Engineering an antibody Fv against GpW

The target was GpW, a protein from Hyphomicrobiales, used here as a short sequence that may represent a single domain. The site combined an acidic helix, neighbouring strands, the amino terminus and a loop beyond the helix. All structures and binding effects described here were inferred by computation, and none was measured.

Target sequence: MAWTQADIDALKRAIKTGARRVEYGSGETKRVVDYRSLAEMKEILADMEDEVAGPLAPQRTAITQFSRD

Starting Fv: VH: QVQLQQSGTELVMPGASVKMSCKASGYTFRKSTMHWVKQRPGQGLEWIGSILVKIRLISHNEKFKGKATLTVDESSSTAYMQLSSLTSEDSAVYFCSRNRNGRRGLDYWGQGTSVTVSS VL: DIVLTQSPAILSVSPGERVSFSCRASQNVGLFLHWYQQRTNESPRLIIKYASILESGIPSRFSGSGSGTDFTLSINSVESEDIADYYCQQTQSNPYTFGGGTKLELK

Backbone model:
């Protein structure tokens, strides 16, 4: 998917407002996604940001996460 | 090990439809995008489209919108492409290929499915 | 559509020689340009991503450079296993497009 900054902004607005239906683009290029959860939306947002940043993106998927008890 | 195993050779009549499969293993299927690429002899490579598995969002090359239908089955980690209204122009090898997102390079490829549309 | 023009169509070199493959985009694609190797009867294989980043497992004799519209793939010392077709691909915009390819052959 060729995500854009406008797509990122649209998803961020939806997350902020609690909407789970997001429209990307306009006219004949309009795409609509019904997200199943906030967690799914945040996962896609991270993917969008990585895609738009390209080679400058932080390495997110290779990082092992710790949690402190 | 990442593997993309594609379905076998198809011999089909003009006007028919064909549905081919691409079974993924060795990685988390829903965290990737599946792409489809056409290769005709002497014509090079042509991107057909992709499906972002997590949300089933499809991106098409407009040339193939209406020709190719992309779907996924997460439970079997399998992507499908159906080609409709086949003509001789559709005779080609069709690859599935994946990446983490659509702007990255295509880091793993299936072995290809050969489609021959009889004249 | 963004057209990628690869030149020349055929490169003939001797083992050990340096070779360069050209890819020119009809529009600015930034760094969203990738290179693939395809040996006879094989699937394409990613070798360079984002114009210049070597894919894991690819020999260091391969390198890539360029941005915007002019890109180069180089092999600093050609080996016999490098005989293949080479394709560039842009992922700046839909539809993603490939160049027409350059065939590398040995003299």
């Amino acid at each position: 998917m060729a995500w854009t900054q406008a797509d990122i902004d649209a998803l961020k607005r939806a997350i902020k407002t609690g909407a789970r239906r997001v429209e990307y683009g306009s006219g004949e290029t309009k795409r609509v996604v019904d997200y199943r959860s906030l967690a799914e939306m945040k996962e896609i947002l991270a993917d969008m940001e990585d895609e738009v940043a390209g080679p400058l993106a932080p390495q997110r998927t290779a990082i092992t996460q710790f949690s402190r008890d | 090990q990442v593997q993309l195993q594609q379905s076998g050779t198809e011999l089909v009549m003009p006007g028919a439809s064909v549905k081919m499969s691409c079974k993924a293993s060795g990685y988390t299927f829903r965290k990737s995008t599946m792409h489809w690429v056409k290769q005709r002899p002497g014509q090079g490579l042509e991107w057909i489209g992709s499906i972002l598995v997590k949300i089933r969002l499809i991106s098409h090359n407009e040339k193939f919108k209406g020709k190719a239908t992309l779907t996924v089955d997460e439970s079997s980690s399998t992507a499908y492409m159906q080609l409709s209204s086949l003509t001789s122009e559709d005779s080609a090898v069709y690859f599935c290929s994946r990446n983490r997102n659509g702007r990255r390079g295509l880091d793993y490829w299936g072995q290809g499915t050969s489609v021959t549309v009889s004249s | 559509d963004i057209v990628l023009t690869q030149s020349p169509a055929i490169l003939s070199v001797s083992p050990g020689e340096r070779v360069s493959f050209s890819c020119r985009a009809s529009q600015n694609v930034g760094l969203f340009l990738h290179w693939y190797q395809q040996r006879t009867n094989e699937s394409p294989r990613l070798i360079i991503k984002y114009a210049s980043i070597l894919e894991s497992g690819i020999p260091s004799r391969f390198s890539g450079s360029g941005s915007g519209t002019d890109f180069t793939l180089s092999i600093n010392s050609v080996e016999s296993e490098d005989i293949a077709d080479y394709y560039c691909q842009q992922t700046q915009s839909n539809p993603y497009t490939f160049g027409g390819g350059t065939k590398l052959e040995l003299k």

Numbering runs sequentially along each chain. Binder residues are marked heavy-chain or light-chain, and all others belong to the target. The helix presented Glu40, Glu43, Ile44, Asp47 and Glu51, and the strands included Arg31 and Val33. Loops supplied Met1, Ala2, Trp3, Tyr35, Arg36, Gly54 and Pro55. Each step was compared with the baseline, the best design up to that point.

Step 1. With heavy-chain I55T and R103Y and light-chain Y96W, predicted binding was reduced. Heavy-chain Ile55 had rested against Val33, Tyr35, Glu40 and Ile44, and heavy-chain Arg103 had formed a salt bridge with Glu51. Light-chain Tyr96 had hydrogen-bonded to the backbone of Met1 and Ala2. The variant could not be placed reliably on the target. Lost hydrophobic surface, a lost positive charge or the larger ring could each have contributed.

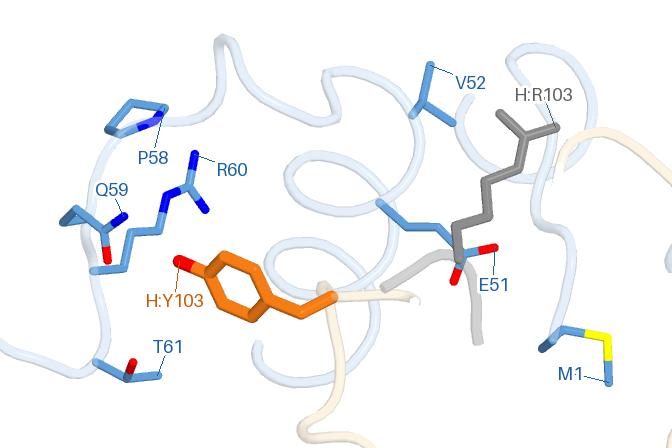
Heavy-chain R103Y is overlaid on the earlier pose near Met1, Glu51 and Val52, with the old side chain gray, the new one orange and target residues blue. Throughout, dashed lines are the polar contacts of just the one model drawn; the text follows the consensus of the predictions, so the two can differ.

Step 2. Heavy-chain L57I and N101Q, together with light-chain Y50K, underperformed in silico. Heavy-chain Leu57 had lain among Met1, Trp3, Arg31 and Val33, heavy-chain Asn101 against Glu51, and light-chain Tyr50 against Gly54 and Pro55. No dependable pose emerged. Isoleucine branches closer to the backbone than leucine, and lysine lacks a flat face for proline, but neither effect was isolated.

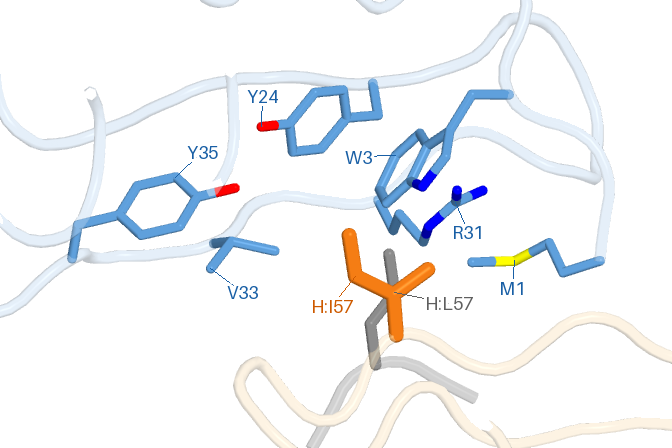
Heavy-chain L57I is shown with Met1, Trp3, Arg31 and Val33.

Step 3. Heavy-chain L57F and L106M came out ahead in the prediction, and both entered the baseline. Heavy-chain Phe57 kept the same partners as the leucine, while heavy-chain position 106 made no lasting target contact before or after. Heavy-chain Leu52 gained contact with Met1, and heavy-chain Arg103 now met Ala2 and hydrogen-bonded to the Trp3 backbone. The aromatic ring plausibly filled the largely hydrophobic patch better, although an indirect effect of the methionine could not be excluded.

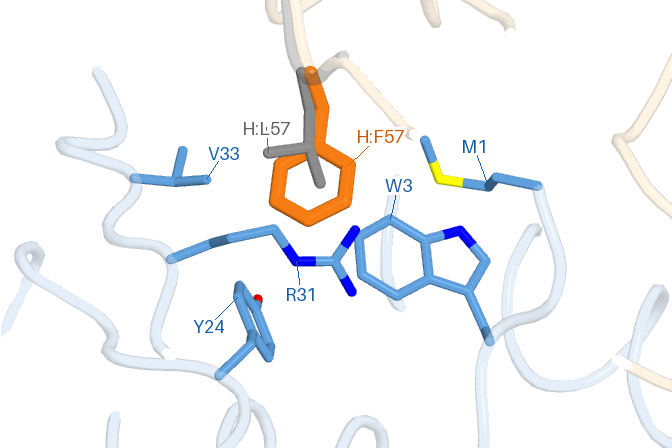
Heavy-chain L57F is shown with Met1, Trp3, Tyr24, Arg31 and Val33.

Step 4. After heavy-chain I55Y and light-chain L31F, predicted binding was greatly reduced. Heavy-chain Ile55 had fitted against Val33, Tyr35 and Ile44, and light-chain Leu31 against Pro55. With aromatic rings at both positions, the placement of the Fv became uncertain. Crowding was a possible cause, though it could not be assigned to either position.

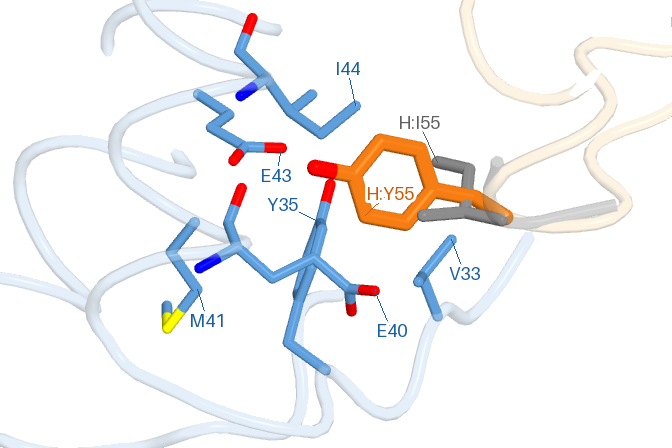
Heavy-chain I55Y is overlaid on the earlier pose beside Val33, Tyr35, Glu40 and Ile44.

Step 5. The pairing of heavy-chain H35R and I55G came out far behind in the prediction and yielded no trustworthy pose. Heavy-chain His35 had only grazed Met1, and arginine put a long, charged side chain there. Glycine removed the side chain that had met Val33, Tyr35 and Ile44, probably leaving a gap and a more flexible loop.

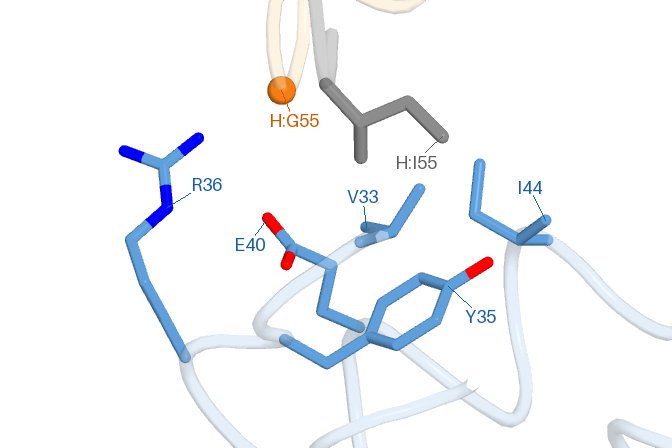
Heavy-chain I55G is overlaid on the earlier pose near Val33, Tyr35 and Ile44.

Step 6. Heavy-chain Y108F with light-chain F32Y and N94F underperformed in silico. Light-chain Tyr32 added Pro55 to the existing Gly54 contact, and light-chain Phe94 lay against Met1 and Ala2, which the asparagine had only brushed. Heavy-chain position 108 remained without a stable contact. However, heavy-chain Gly102 lost its backbone hydrogen bond to Glu51, and heavy-chain Arg103 let go of Ala2 and Trp3. The added packing apparently did not make up for these losses in CDR-H3.

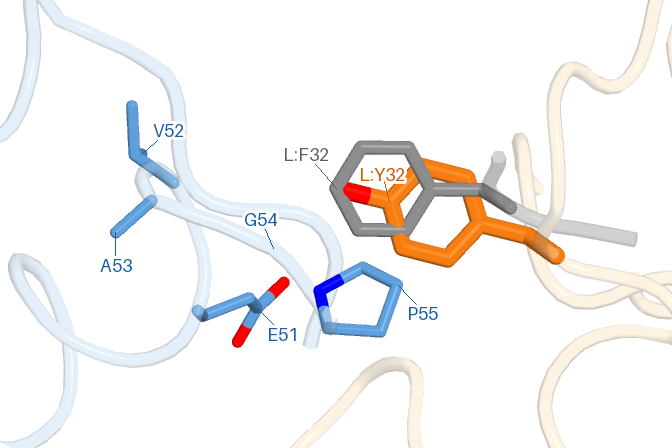
Light-chain F32Y is shown beside Gly54 and Pro55.

Step 7. Predicted binding was reduced by light-chain Y50R and Y96I. Light-chain Arg50 kept Pro55 and formed a salt bridge with Asp69, but lost Gly54. Light-chain Ile96 retained none of the tyrosine's contacts with Met1 and Ala2, and heavy-chain Leu52 also parted from Met1. A salt bridge to the target's last residue, which is probably mobile, seemed poor compensation for a looser hold on its amino terminus.

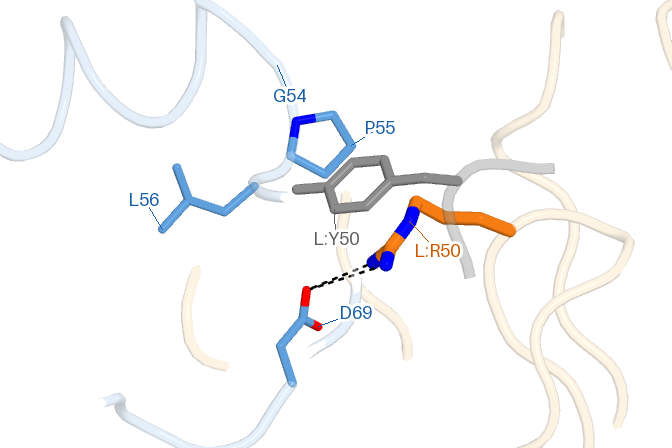
Light-chain Y50R is shown with Gly54, Pro55, Leu56 and Asp69.

Step 8. Two conservative substitutions, heavy-chain I55V and light-chain Y96F, came out behind in the prediction. The shorter heavy-chain Val55 touched Tyr35, Glu40 and Ile44 but no longer reached Val33. Light-chain Phe96 met Ala2 instead of Met1 and, lacking a hydroxyl, gave up the hydrogen bonds to their backbone. Heavy-chain Arg30 gained a salt bridge with Glu40, while heavy-chain Gly102 lost its bond to Glu51. Either substitution could have been responsible for the decline.

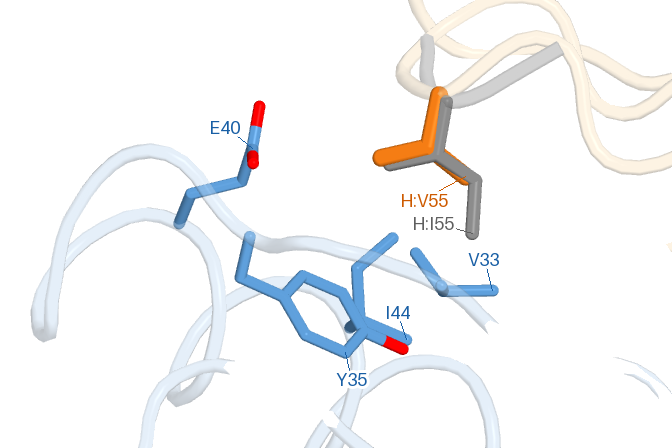
Heavy-chain I55V is shown with Val33, Tyr35, Glu40 and Ile44.

Step 9. A variant carrying heavy-chain K54L and G102K and light-chain L31A underperformed in silico. Heavy-chain Lys54 had formed salt bridges with Glu43 and Asp47, the heavy-chain Gly102 backbone had bonded to Glu51, and light-chain Leu31 had touched Pro55. The substitutions moved a positive charge between loops, replaced a flexible glycine and trimmed a hydrophobic side chain. Without a credible pose, their effects could not be separated.

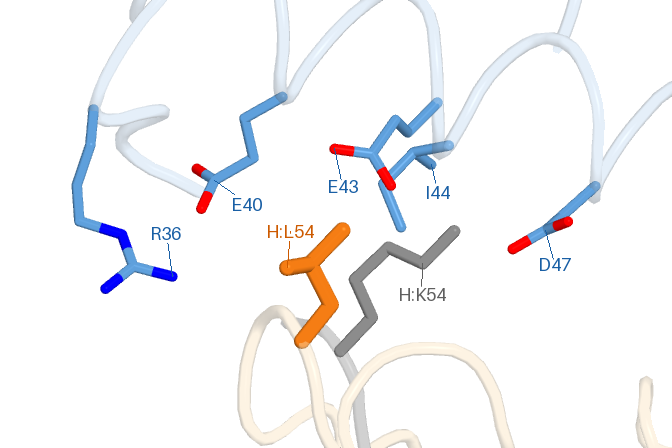
Heavy-chain K54L is shown near Glu40, Glu43, Ile44 and Asp47.

Step 10. With light-chain F32L, Y50N and N94G, predicted binding was reduced. Light-chain Leu32 lost Gly54, and light-chain Asn50 exchanged Gly54 and Pro55 for a glancing contact with Leu56. Light-chain Gly94 lost even the faint contact with Met1 and Ala2, and the salt bridge between heavy-chain Arg103 and Glu51 disappeared. The result suggested that broad aromatic faces suited the exposed glycine and proline better than smaller side chains did.

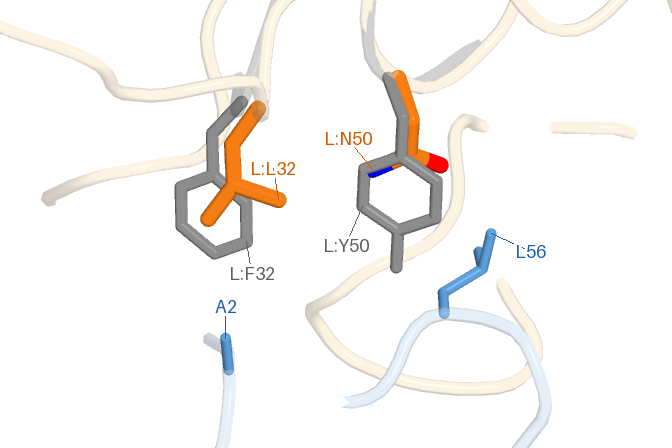
Light-chain F32L and Y50N are shown with Ala2 and Leu56, the old binder overlaid on the new pose.

Step 11. Heavy-chain K54L and R100E with light-chain N94D outperformed the baseline by a wide margin in silico, and all three were carried forward. Heavy-chain Leu54 gave up the lysine's salt bridges but lay along Glu40, Glu43 and Ile44, with its backbone hydrogen-bonded to Arg36. Light-chain Asp94 turned a faint contact into packing against Met1 and a hydrogen bond to the Ala2 backbone. Heavy-chain Glu100 had no stable partner, where the arginine had only skimmed Ser67.

CDR-H3 also adjusted. Heavy-chain Asn101 moved from Glu51 to Asp47, heavy-chain Gly102 now bonded to the backbone of Glu51, and heavy-chain Arg104 replaced its neighbour against Ala2. Leucine probably suited Ile44 and the nonpolar stems of the glutamates, and aspartate may have complemented the positively charged amino terminus. Since K54L was also present in step 9, its outcome evidently depended on the accompanying substitutions.

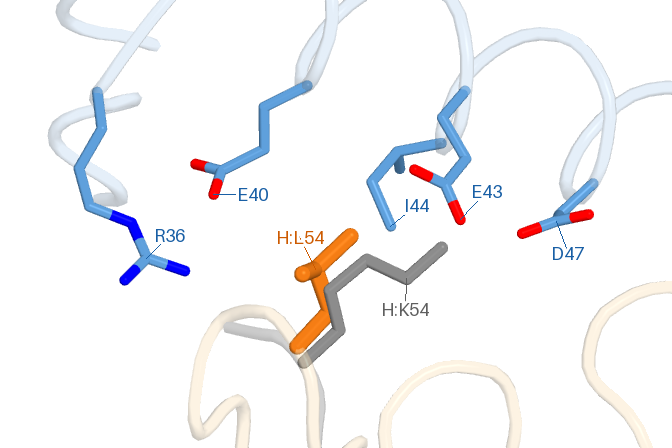
Heavy-chain K54L is shown with Arg36, Glu40, Glu43, Ile44 and Asp47.

Step 12. Light-chain Q92N and Y96F left predicted binding essentially unchanged, and neither was kept. Light-chain position 92 stayed in marginal contact with Ala2. Light-chain Phe96 still lay against Met1 but lost the hydrogen bond to its backbone, and heavy-chain Leu52 lost contact with Met1. The tyrosine hydroxyl thus appeared dispensable in this setting, perhaps because light-chain Asp94 now helped secure the terminus.

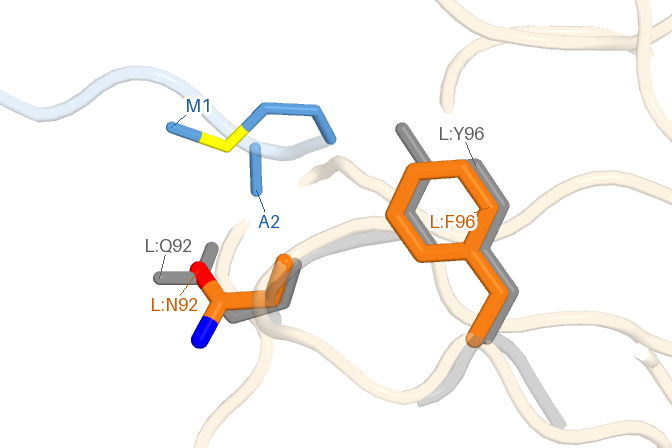
Light-chain Y96F and Q92N are shown beside Met1 and Ala2.

Step 13. Predicted binding was sharply reduced with light-chain Y50G and I53S, and no convincing pose remained. Light-chain Tyr50 had covered Gly54 and Pro55, whereas light-chain Ile53 had only brushed Pro55. Removal of the ring was the likelier cause, consistent with steps 2, 7 and 10, although light-chain Tyr50 was never replaced alone.

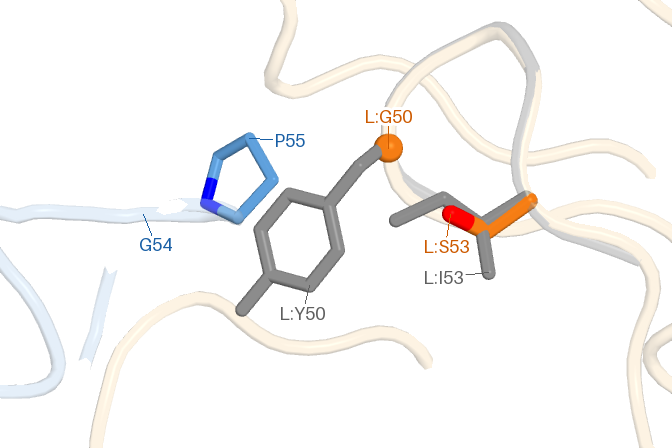
Light-chain Y50G and I53S are overlaid on the earlier pose beside Gly54 and Pro55.

Step 14. Heavy-chain L52Q and G102Y with light-chain D94T came out far behind in the prediction. Heavy-chain Gln52 kept Met1 and hydrogen-bonded to its backbone, but lost Trp3. Heavy-chain Tyr102 retained a backbone hydrogen bond to Glu51 and pressed against Met1, Ala2 and Glu51, while light-chain Thr94 lost the aspartate's hold on the terminus.

The pose shifted, possibly to accommodate the new ring. Heavy-chain Leu54 lost Arg36 and Glu40, and heavy-chain Ile55 lost Tyr35. Heavy-chain Arg30 gained a salt bridge with Glu40 but also came close to the like-charged Arg36.

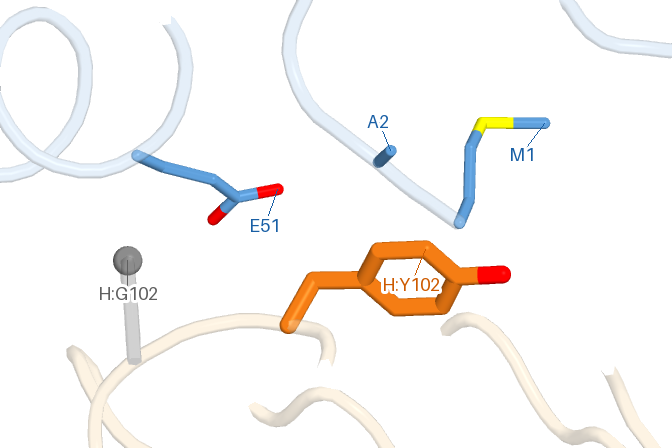
Heavy-chain G102Y is shown with Met1, Ala2 and Glu51, the old binder overlaid on the new pose.

Step 15. Heavy-chain L52I and R104K underperformed badly in silico. Heavy-chain Ile52 kept Trp3 but lost Met1. Heavy-chain Arg104 had touched Ala2, hydrogen-bonded to the Trp3 backbone and formed a salt bridge with Glu51, and the lysine maintained none of this. Heavy-chain Arg103 gained contact with Glu51, but heavy-chain Asn101 and Gly102 lost their links to the helix. Because step 12 had tolerated a lost contact between heavy-chain Leu52 and Met1, suspicion fell on the lysine, which lacks arginine's broad hydrogen-bonding group.

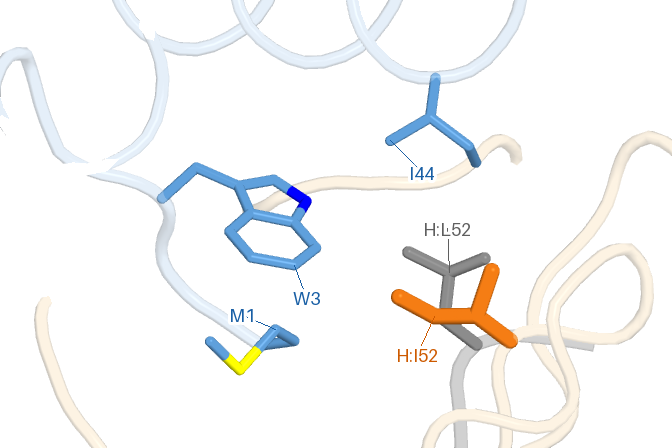
Heavy-chain L52I is shown with Met1, Trp3 and Ile44.

The best design was that of step 11, carrying heavy-chain K54L, L57F, R100E and L106M and light-chain N94D. It came out far ahead of the starting Fv in the prediction, with a confidently modelled interface.

Final Fv: VH: QVQLQQSGTELVMPGASVKMSCKASGYTFRKSTMHWVKQRPGQGLEWIGSILVLIRFISHNEKFKGKATLTVDESSSTAYMQLSSLTSEDSAVYFCSRNENGRRGMDYWGQGTSVTVSS VL: DIVLTQSPAILSVSPGERVSFSCRASQNVGLFLHWYQQRTNESPRLIIKYASILESGIPSRFSGSGSGTDFTLSINSVESEDIADYYCQQTQSDPYTFGGGTKLELK

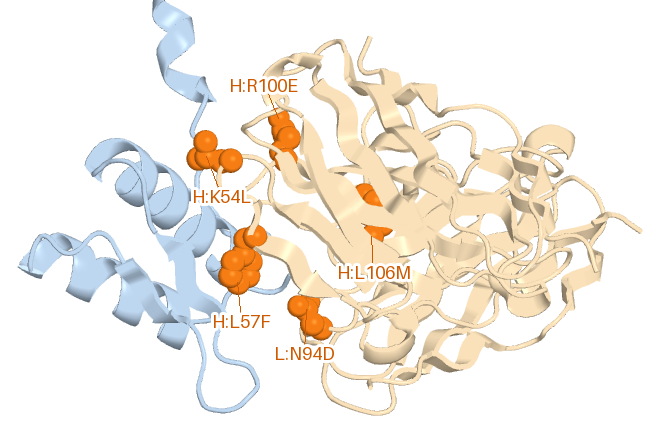
The final complex is shown with the target pale blue, the binder pale orange and the side chains that differ from the start as orange spheres.

The predictions favored a hydrophobic CDR-H2 against this target, though every preference was inferred from combined substitutions. Heavy-chain Leu52 and Phe57 covered Met1 and Trp3, with the ring extending to Arg31 and Val33. Heavy-chain Leu54 lay along the helix, and heavy-chain Ile55 spanned Val33, Tyr35 and Ile44. In CDR-H3, they favored a compact heavy-chain Gly102 beside Glu51 and heavy-chain Arg104 linking Glu51 to the Trp3 backbone. They also favored light-chain Asp94 and an aromatic light-chain residue 96 at the amino terminus, with light-chain Leu31, Phe32 and Tyr50 against Gly54 and Pro55.

The changes to avoid, on this computed evidence, were resizing heavy-chain Ile55, enlarging heavy-chain Gly102, exchanging heavy-chain Arg104 for lysine and removing the light-chain rings. Despite the acidic helix, close fit and backbone hydrogen bonds appeared to matter more than added positive charge.